# Editing a minibinder against a Sel1 repeat protein

The target is a Sel1 repeat family protein from a Verrucomicrobiales bacterium, possibly a single domain of it.

Target sequence: MLGWMYENGRGVKQNFALAAEWYRRAALQGLSVGQISLGLFYFHGAGVEKDPVKAYKWLLLSAGNGHEKAAKYCEEIARELTPAQVEVAREQAARFEAKPTLQVKPVHSGG

Starting binder: GPAQEAAAERVARGEELTEEERALVHLELLEEGRELQDKMSKREIRRMARRLYKKFGLPEEDLQAFLFVIFN

Predicted starting complex, target first:
Amino acid sequence: MLGWMYENGRGVKQNFALAAEWYRRAALQGLSVGQISLGLFYFHGAGVEKDPVKAYKWLLLSAGNGHEKAAKYCEEIARELTPAQVEVAREQAARFEAKPTLQVKPVHSGG
Amino acid sequence: GPAQEAAAERVARGEELTEEERALVHLELLEEGRELQDKMSKREIRRMARRLYKKFGLPEEDLQAFLFVIFN
Repeated sequence: MLGWMYENGRGVKQNFALAAEWYRRAALQGLSVGQISLGLFYFHGAGVEKDPVKAYKWLLLSAGNGHEKAAKYCEEIARELTPAQVEVAREQAARFEAKPTLQVKPVHSGG
Repeated sequence: GPAQEAAAERVARGEELTEEERALVHLELLEEGRELQDKMSKREIRRMARRLYKKFGLPEEDLQAFLFVIFN
């Protein structure tokens, strides 16, 4: 029983570090699954240091991409944040721009 | 989906997946698993995930990350 509890791993950063890196890459490209997964990792300190402000930011971005359960996660995380921290996360989410791996560099937008 | 289909072909040829291929399969399984949460029990999802992660030779830590994300 006790050994099992330790293996069900709270804050096991090294075991999840590679997954967190791939989630970050996916999240930066705007992929909802990466944004949700990275948000949950920041909320629980899995694979990264716990950071509920970053967690809220990534989950807000996932909700903007239409992921249906993102709002529930945002409610859970908001319970750990002050109003000022919520505003920081909202501002960071509002400034986010997805950066695809392959990008055409337009000189101008019109044709 | 497409990542799993491509990975299945490599496995059928006896080939190991690259790190990038494993990551793509992992991300695809996460998206599918989230869609199945309302249609399958936790036990069924866990059993299916273990079989798929073993089939594609994905690391145990990636399976644990999948379970963590799906059930938290």

All structures and binding effects here were computed, not measured, and may be mistaken.

## Helix 4 and the target's aromatic residues

Round 1 made the edit p.Phe68Gln in the binder's helix 4, where Phe68 lay against the target's Phe16, Phe41, His44 and Ala46. The edit was computed to be strongly unfavorable, so the starting binder remained the working design. No reliable binding pose emerged. A flexible, polar amide probably could not replace a flat, nonpolar ring among these largely aromatic neighbors.

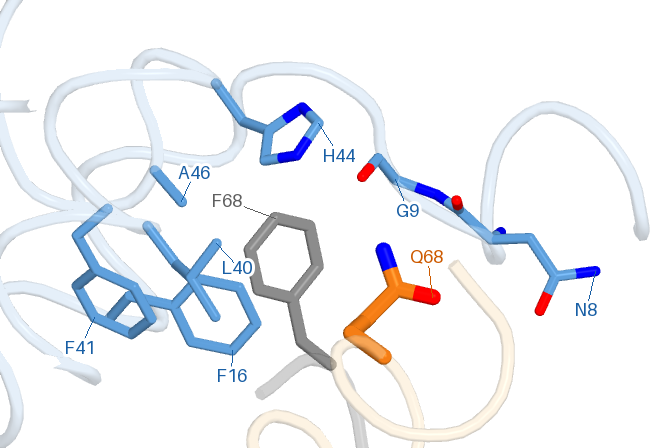
The edit p.Phe68Gln overlaid on the earlier pose, with the old side chain gray, the new one orange, and target residues including Phe16, Phe41, His44 and Ala46 blue. In every panel, a dashed line is a polar contact in that particular model; the discussion ignores those that don't recur across predictions.

Round 2 tried p.Val69Phe next door. The binder's Val69 rested on the target's Tyr23, Ser37 and Phe41. Predicted affinity was far lower, and the variant could not be placed with confidence. Phenylalanine keeps the site hydrophobic but is much larger than valine, which suggests that space there was limited.

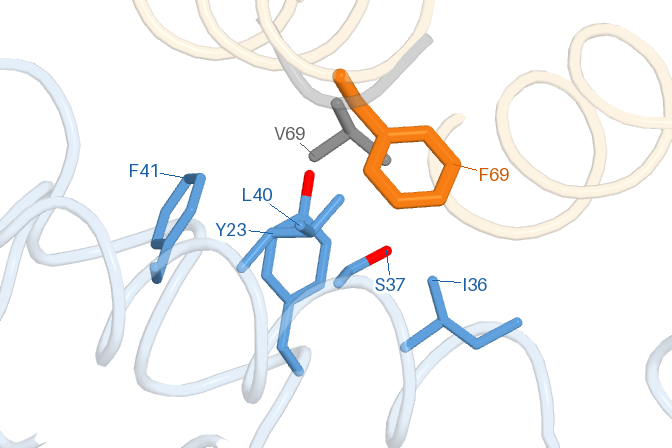
The edit p.Val69Phe overlaid on the earlier pose, with target Tyr23, Ser37 and Phe41.

Round 3 paired p.Val69Tyr, at the same site, with p.Arg34Asp in helix 2, where the arginine leaned on the target's His67. This variant was predicted to bind much worse and also lacked a dependable pose. Tyrosine may have crowded the site as phenylalanine seemed to, but the charge reversal at position 34 could have contributed too.

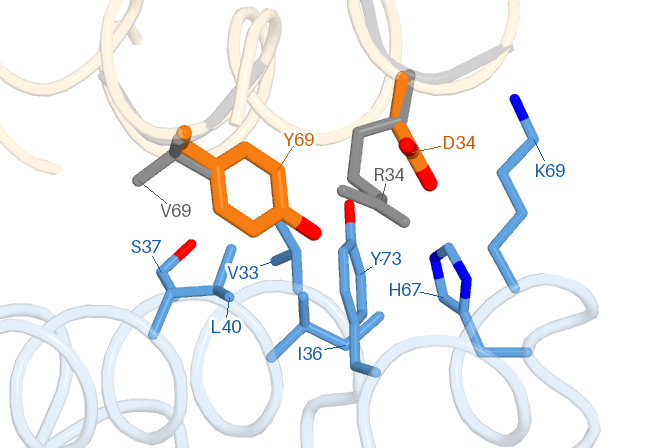
The edits p.Val69Tyr and p.Arg34Asp overlaid on the earlier pose, with target Val33, Ile36, Ser37, Leu40, His67 and Lys69.

## Helix 2 and the edges of the interface

In round 4, p.Leu27Gln replaced a helix 2 leucine that sat against the target's Tyr23 and Ala26. The edit was predicted to destabilize the complex severely, and the pose became uncertain. A likely reason is the loss of leucine's nonpolar packing: an amide taken out of water needs hydrogen-bond partners to repay the cost.

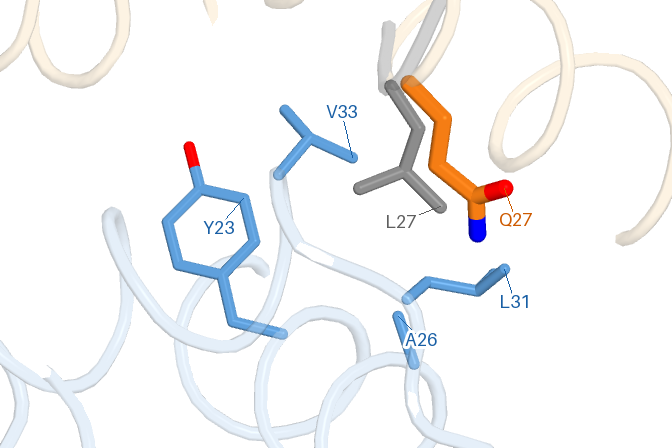
The edit p.Leu27Gln overlaid on the earlier pose, with target Tyr23, Ala26, Leu31 and Val33.

Round 5 introduced p.Glu35Lys farther along helix 2, at a glutamate with no persistent contact with the target. The variant ranked better and became the working design. Lysine made no lasting contact either, so the contacts did not explain the gain. Reversing a surface charge may have altered longer-range electrostatics or the binder's own helix.

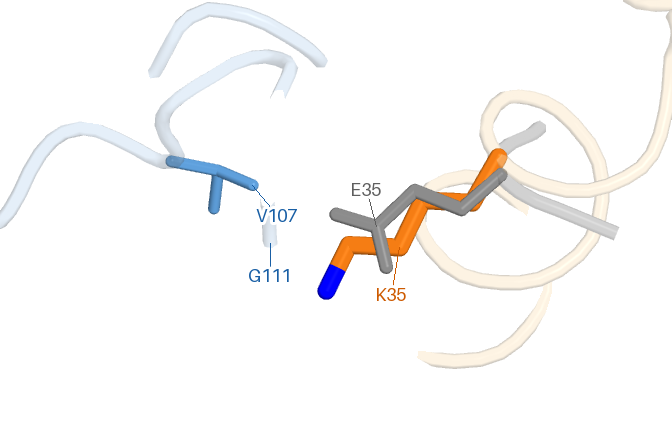
The edit p.Glu35Lys, with target Val107 and Gly111.

Round 6 combined p.Gln37Gly and p.Val69Ile. The binder's Gln37, late in helix 2, only grazed the target's Lys69, while the binder's Val69 sat on target Tyr23, Ser37 and Phe41. Together the edits were computed to be highly unfavorable, leaving no trustworthy pose. Even isoleucine's extra carbon may have been too much, but glycine tends to loosen helices, and the two effects could not be separated.

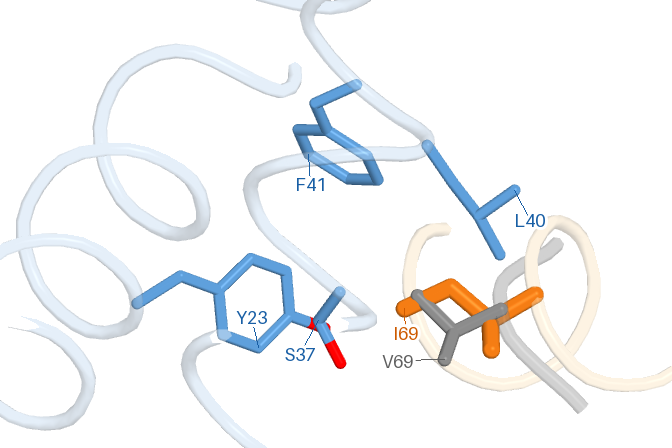
The edit p.Val69Ile, with target Tyr23, Ser37, Leu40 and Phe41.

Round 7 tested p.Gln64Arg in helix 4, whose glutamine lay on the target's Phe16. Predicted affinity was much lower, and no convincing arrangement of the two proteins was found. Arginine can stack on aromatic rings, but its greater length or positive charge may have suited this edge poorly.

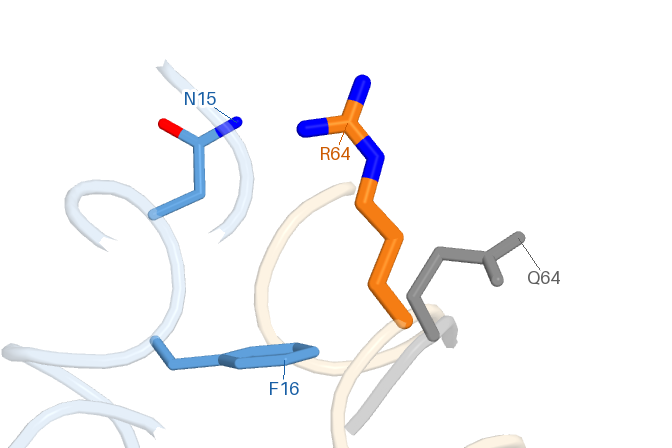
The edit p.Gln64Arg, with target Asn15 and Phe16.

Round 8 brought p.Arg22Gln to helix 2, where the arginine had no regular partner on the target. This design ranked far worse. Glutamine found no partner either, and the contacts offered no explanation for so large a drop.

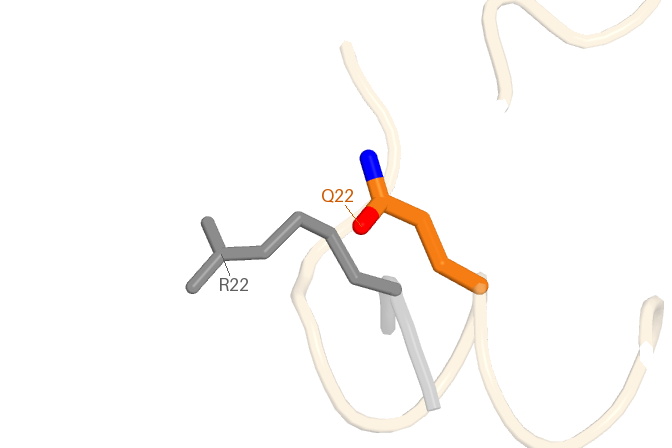
The edit p.Arg22Gln, with no target residue near enough to be drawn.

Round 9 made two helix 2 edits, p.Glu31Val and p.Gln37Thr. The binder's Glu31 brushed the target's Val33 and Val107, and Gln37 lightly touched target Lys69. The pair was predicted to bind far worse, with no well-defined pose. Both new residues branch at the beta carbon, which helices tend to disfavor, so they may have weakened helix 2. Neither was tested alone.

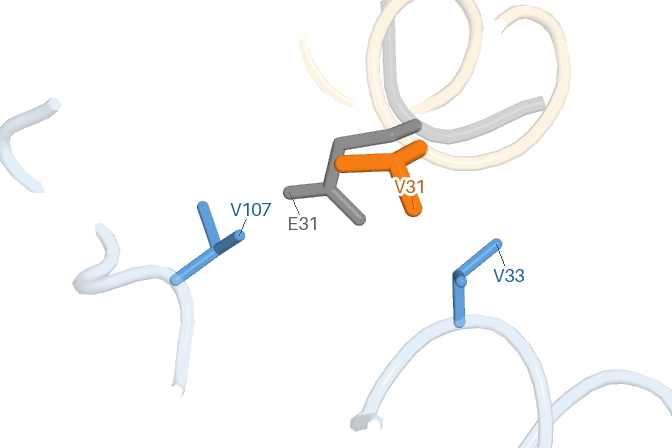
The edit p.Glu31Val overlaid on the earlier pose, with target Val33 and Val107.

## Helix 4 and the C-terminal loop

Round 10 applied p.Asp62Met and p.Asn72Gln to the working design, which still differed from the start only by Lys35. The binder's Asp62, in helix 4, had no stable target contact, and its terminal Asn72 made a backbone hydrogen bond to the target's Tyr73. The edits were predicted to stabilize the complex, and both were carried forward.

Met62 settled on the target's Leu18, Ala19 and Trp22, a nonpolar patch better matched to methionine than to a carboxylate. Gln72, one methylene longer than asparagine, lay against target Leu40, His44 and Tyr73 and hydrogen-bonded to His44. The pose also shifted: binder His26 reached target Trp22 and binder Leu27 reached target Val33, while binder Glu20 left Trp22. Either edit, or both, could have produced the gain.

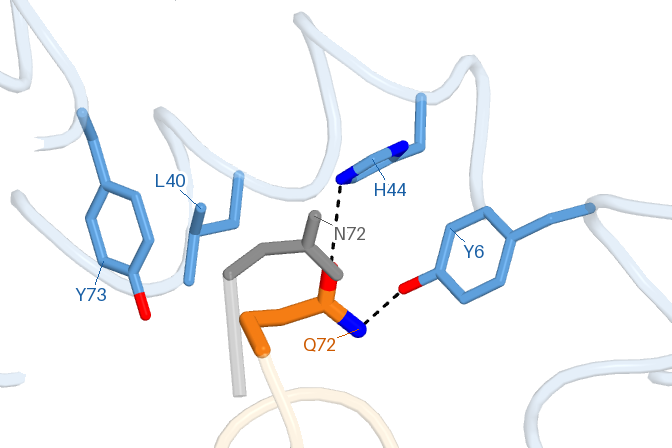
The edit p.Asn72Gln, with target Tyr6, Leu40, His44 and Tyr73.

## Helix 2 around target Trp22 and Tyr23

Round 11 returned to binder position 27 with p.Leu27Thr. The leucine now covered the target's Tyr23, Ala26 and Val33. The edit was computed to be very unfavorable. Threonine only skimmed target Leu31 and Val33. Contacts gained elsewhere, including a salt bridge from binder Glu19 to target Arg25, did not compensate. Taken with round 4, this suggested that the position needed both reach and nonpolar character.

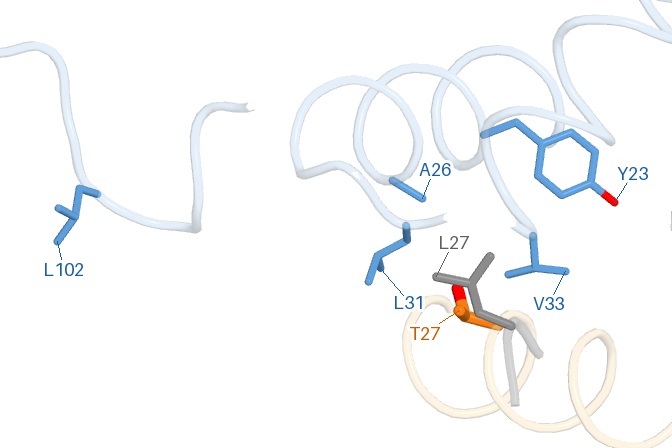
The edit p.Leu27Thr, with target Tyr23, Ala26, Leu31 and Val33.

Round 12 tried p.Leu30Gln one helical turn away, where the leucine touched the target's Tyr23 and Val33. Predicted affinity was about the same, and the working design kept its leucine. Gln30 preserved that packing and added hydrogen bonds to target Tyr23 and Ser37. Binder Ala65 and Val69 also met target Tyr23, while binder Arg34 lost target Ile36. The nearby hydroxyl groups probably repaid the cost of burying an amide, which would explain why glutamine was tolerated here.

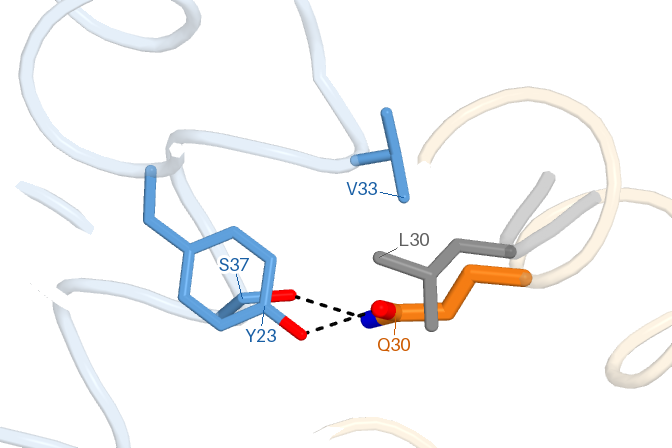
The edit p.Leu30Gln, with target Tyr23, Val33 and Ser37.

Round 13 joined p.Arg22Leu with p.Phe71Ala. The binder's Arg22 by now made glancing contact with the target's Trp22, and Phe71, in helix 4, had no consistent contact. The variant ranked about level with the working design and was not adopted. Leu22 packed against target Trp22, while Ala71 stayed clear of the target. The new contact may have been worth little, or losing the phenylalanine may have offset it.

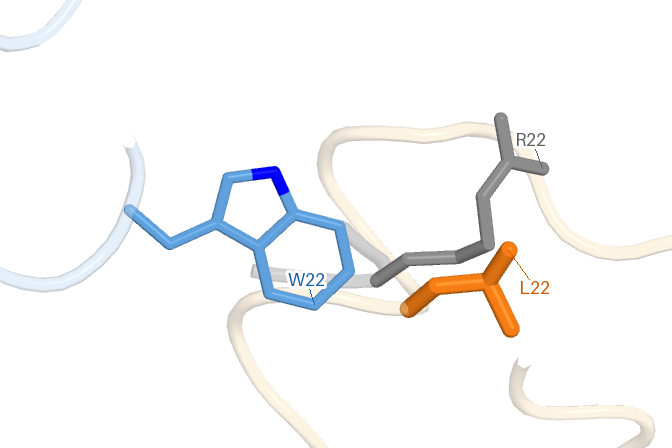
The edit p.Arg22Leu, with target Trp22.

Round 14 made p.Leu24Ile at a helix 2 residue that did not steadily touch the target. The edit was computed to be essentially neutral and was not kept. Isoleucine likewise stayed out of the interface, so swapping these similar side chains presumably changed little.

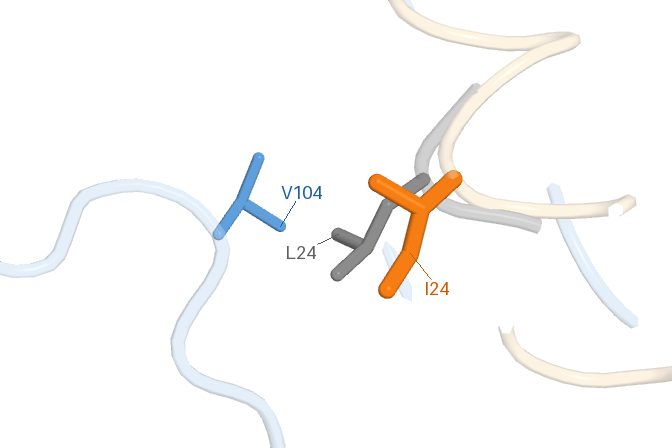
The edit p.Leu24Ile, with target Val104.

## Helix 2 near target Lys69

Round 15 tested p.Gln37Asp. In the working design, the binder's Gln37 lay along the target's Lys69 and hydrogen-bonded to it. The variant was predicted to bind about equally well, and glutamine stayed. Despite its complementary charge, Asp37 formed no lasting contact with the lysine, perhaps because it was too short. Binder His26 also lost target Trp22. The glutamine's hydrogen bond therefore seemed to contribute little.

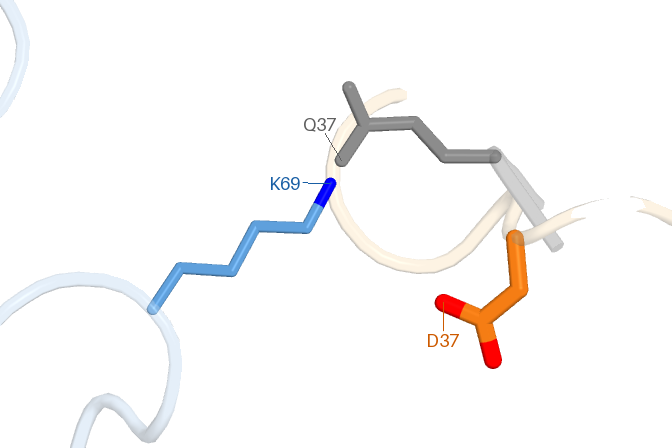
The edit p.Gln37Asp, with target Lys69.

Round 16 introduced p.Arg34Phe, replacing a binder arginine that now rested on the target's Ile36. Predicted affinity was higher, and the edit was kept. Phe34 spread across target Val33, Ile36, His67 and Lys69. Binder Glu31 gained packing on target Val33, although binder His26, Leu30 and Met62 lost their contacts with target Trp22, Val33 and Ala19, respectively. A neutral ring probably covered this mostly nonpolar surface better than arginine, and it removed a positive charge from beside the lysine.

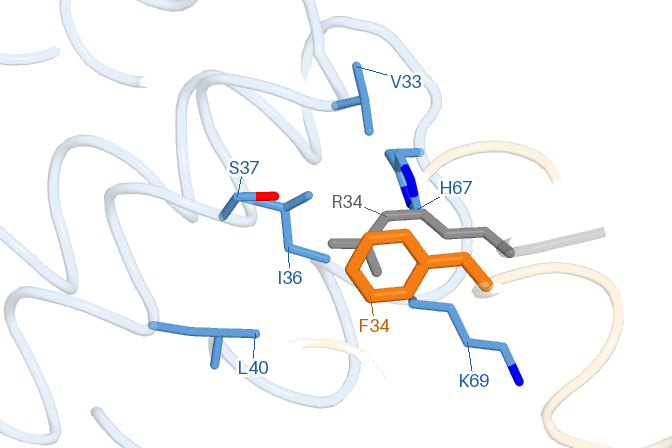
The edit p.Arg34Phe, with target Val33, Ile36, Ser37, Leu40, His67 and Lys69.

## The assembled interface

The best design overall carried p.Arg34Phe, p.Glu35Lys, p.Asp62Met and p.Asn72Gln. It ranked far better than the starting binder, and its interface was modelled with confidence.

Final binder: GPAQEAAAERVARGEELTEEERALVHLELLEEGFKLQDKMSKREIRRMARRLYKKFGLPEEMLQAFLFVIFQ

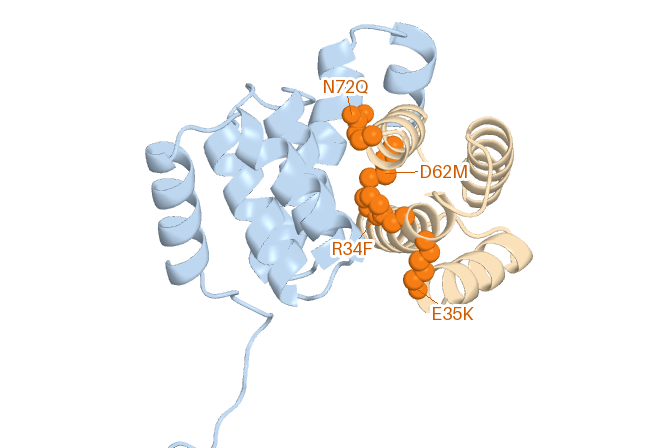
The whole final complex, with the target pale blue, the binder pale orange and the side chains that differ from the start as orange spheres.

## What this target wants from a binder

The predictions favored a nonpolar core of well-fitted shape: an aromatic ring at binder position 68 against target Phe16, Phe41 and His44, a compact valine at 69 against target Ser37 and Phe41, and a leucine at 27 across target Tyr23, Ala26 and Val33. Phenylalanine at binder position 34 extended this packing over target Ile36 and His67.

Polar groups fitted where they had partners. Binder His26 hydrogen-bonded to target Tyr23, binder Asp38 formed a salt bridge with target Lys69, and binder position 30 accepted either leucine or a hydrogen-bonding glutamine. The binder's Gln72, reaching target His44, was favored together with Met62, though the methionine was not among the final model's main contacts.

The predictions argued against polar replacements at binder positions 27 and 68, bulk at 69 and arginine at 64. With less certainty, they also disfavored helix-weakening residues at 31 and 37. Positions with no steady contact still deserved care: lysine at binder position 35 ranked better and glutamine at 22 far worse, for reasons the contacts did not reveal.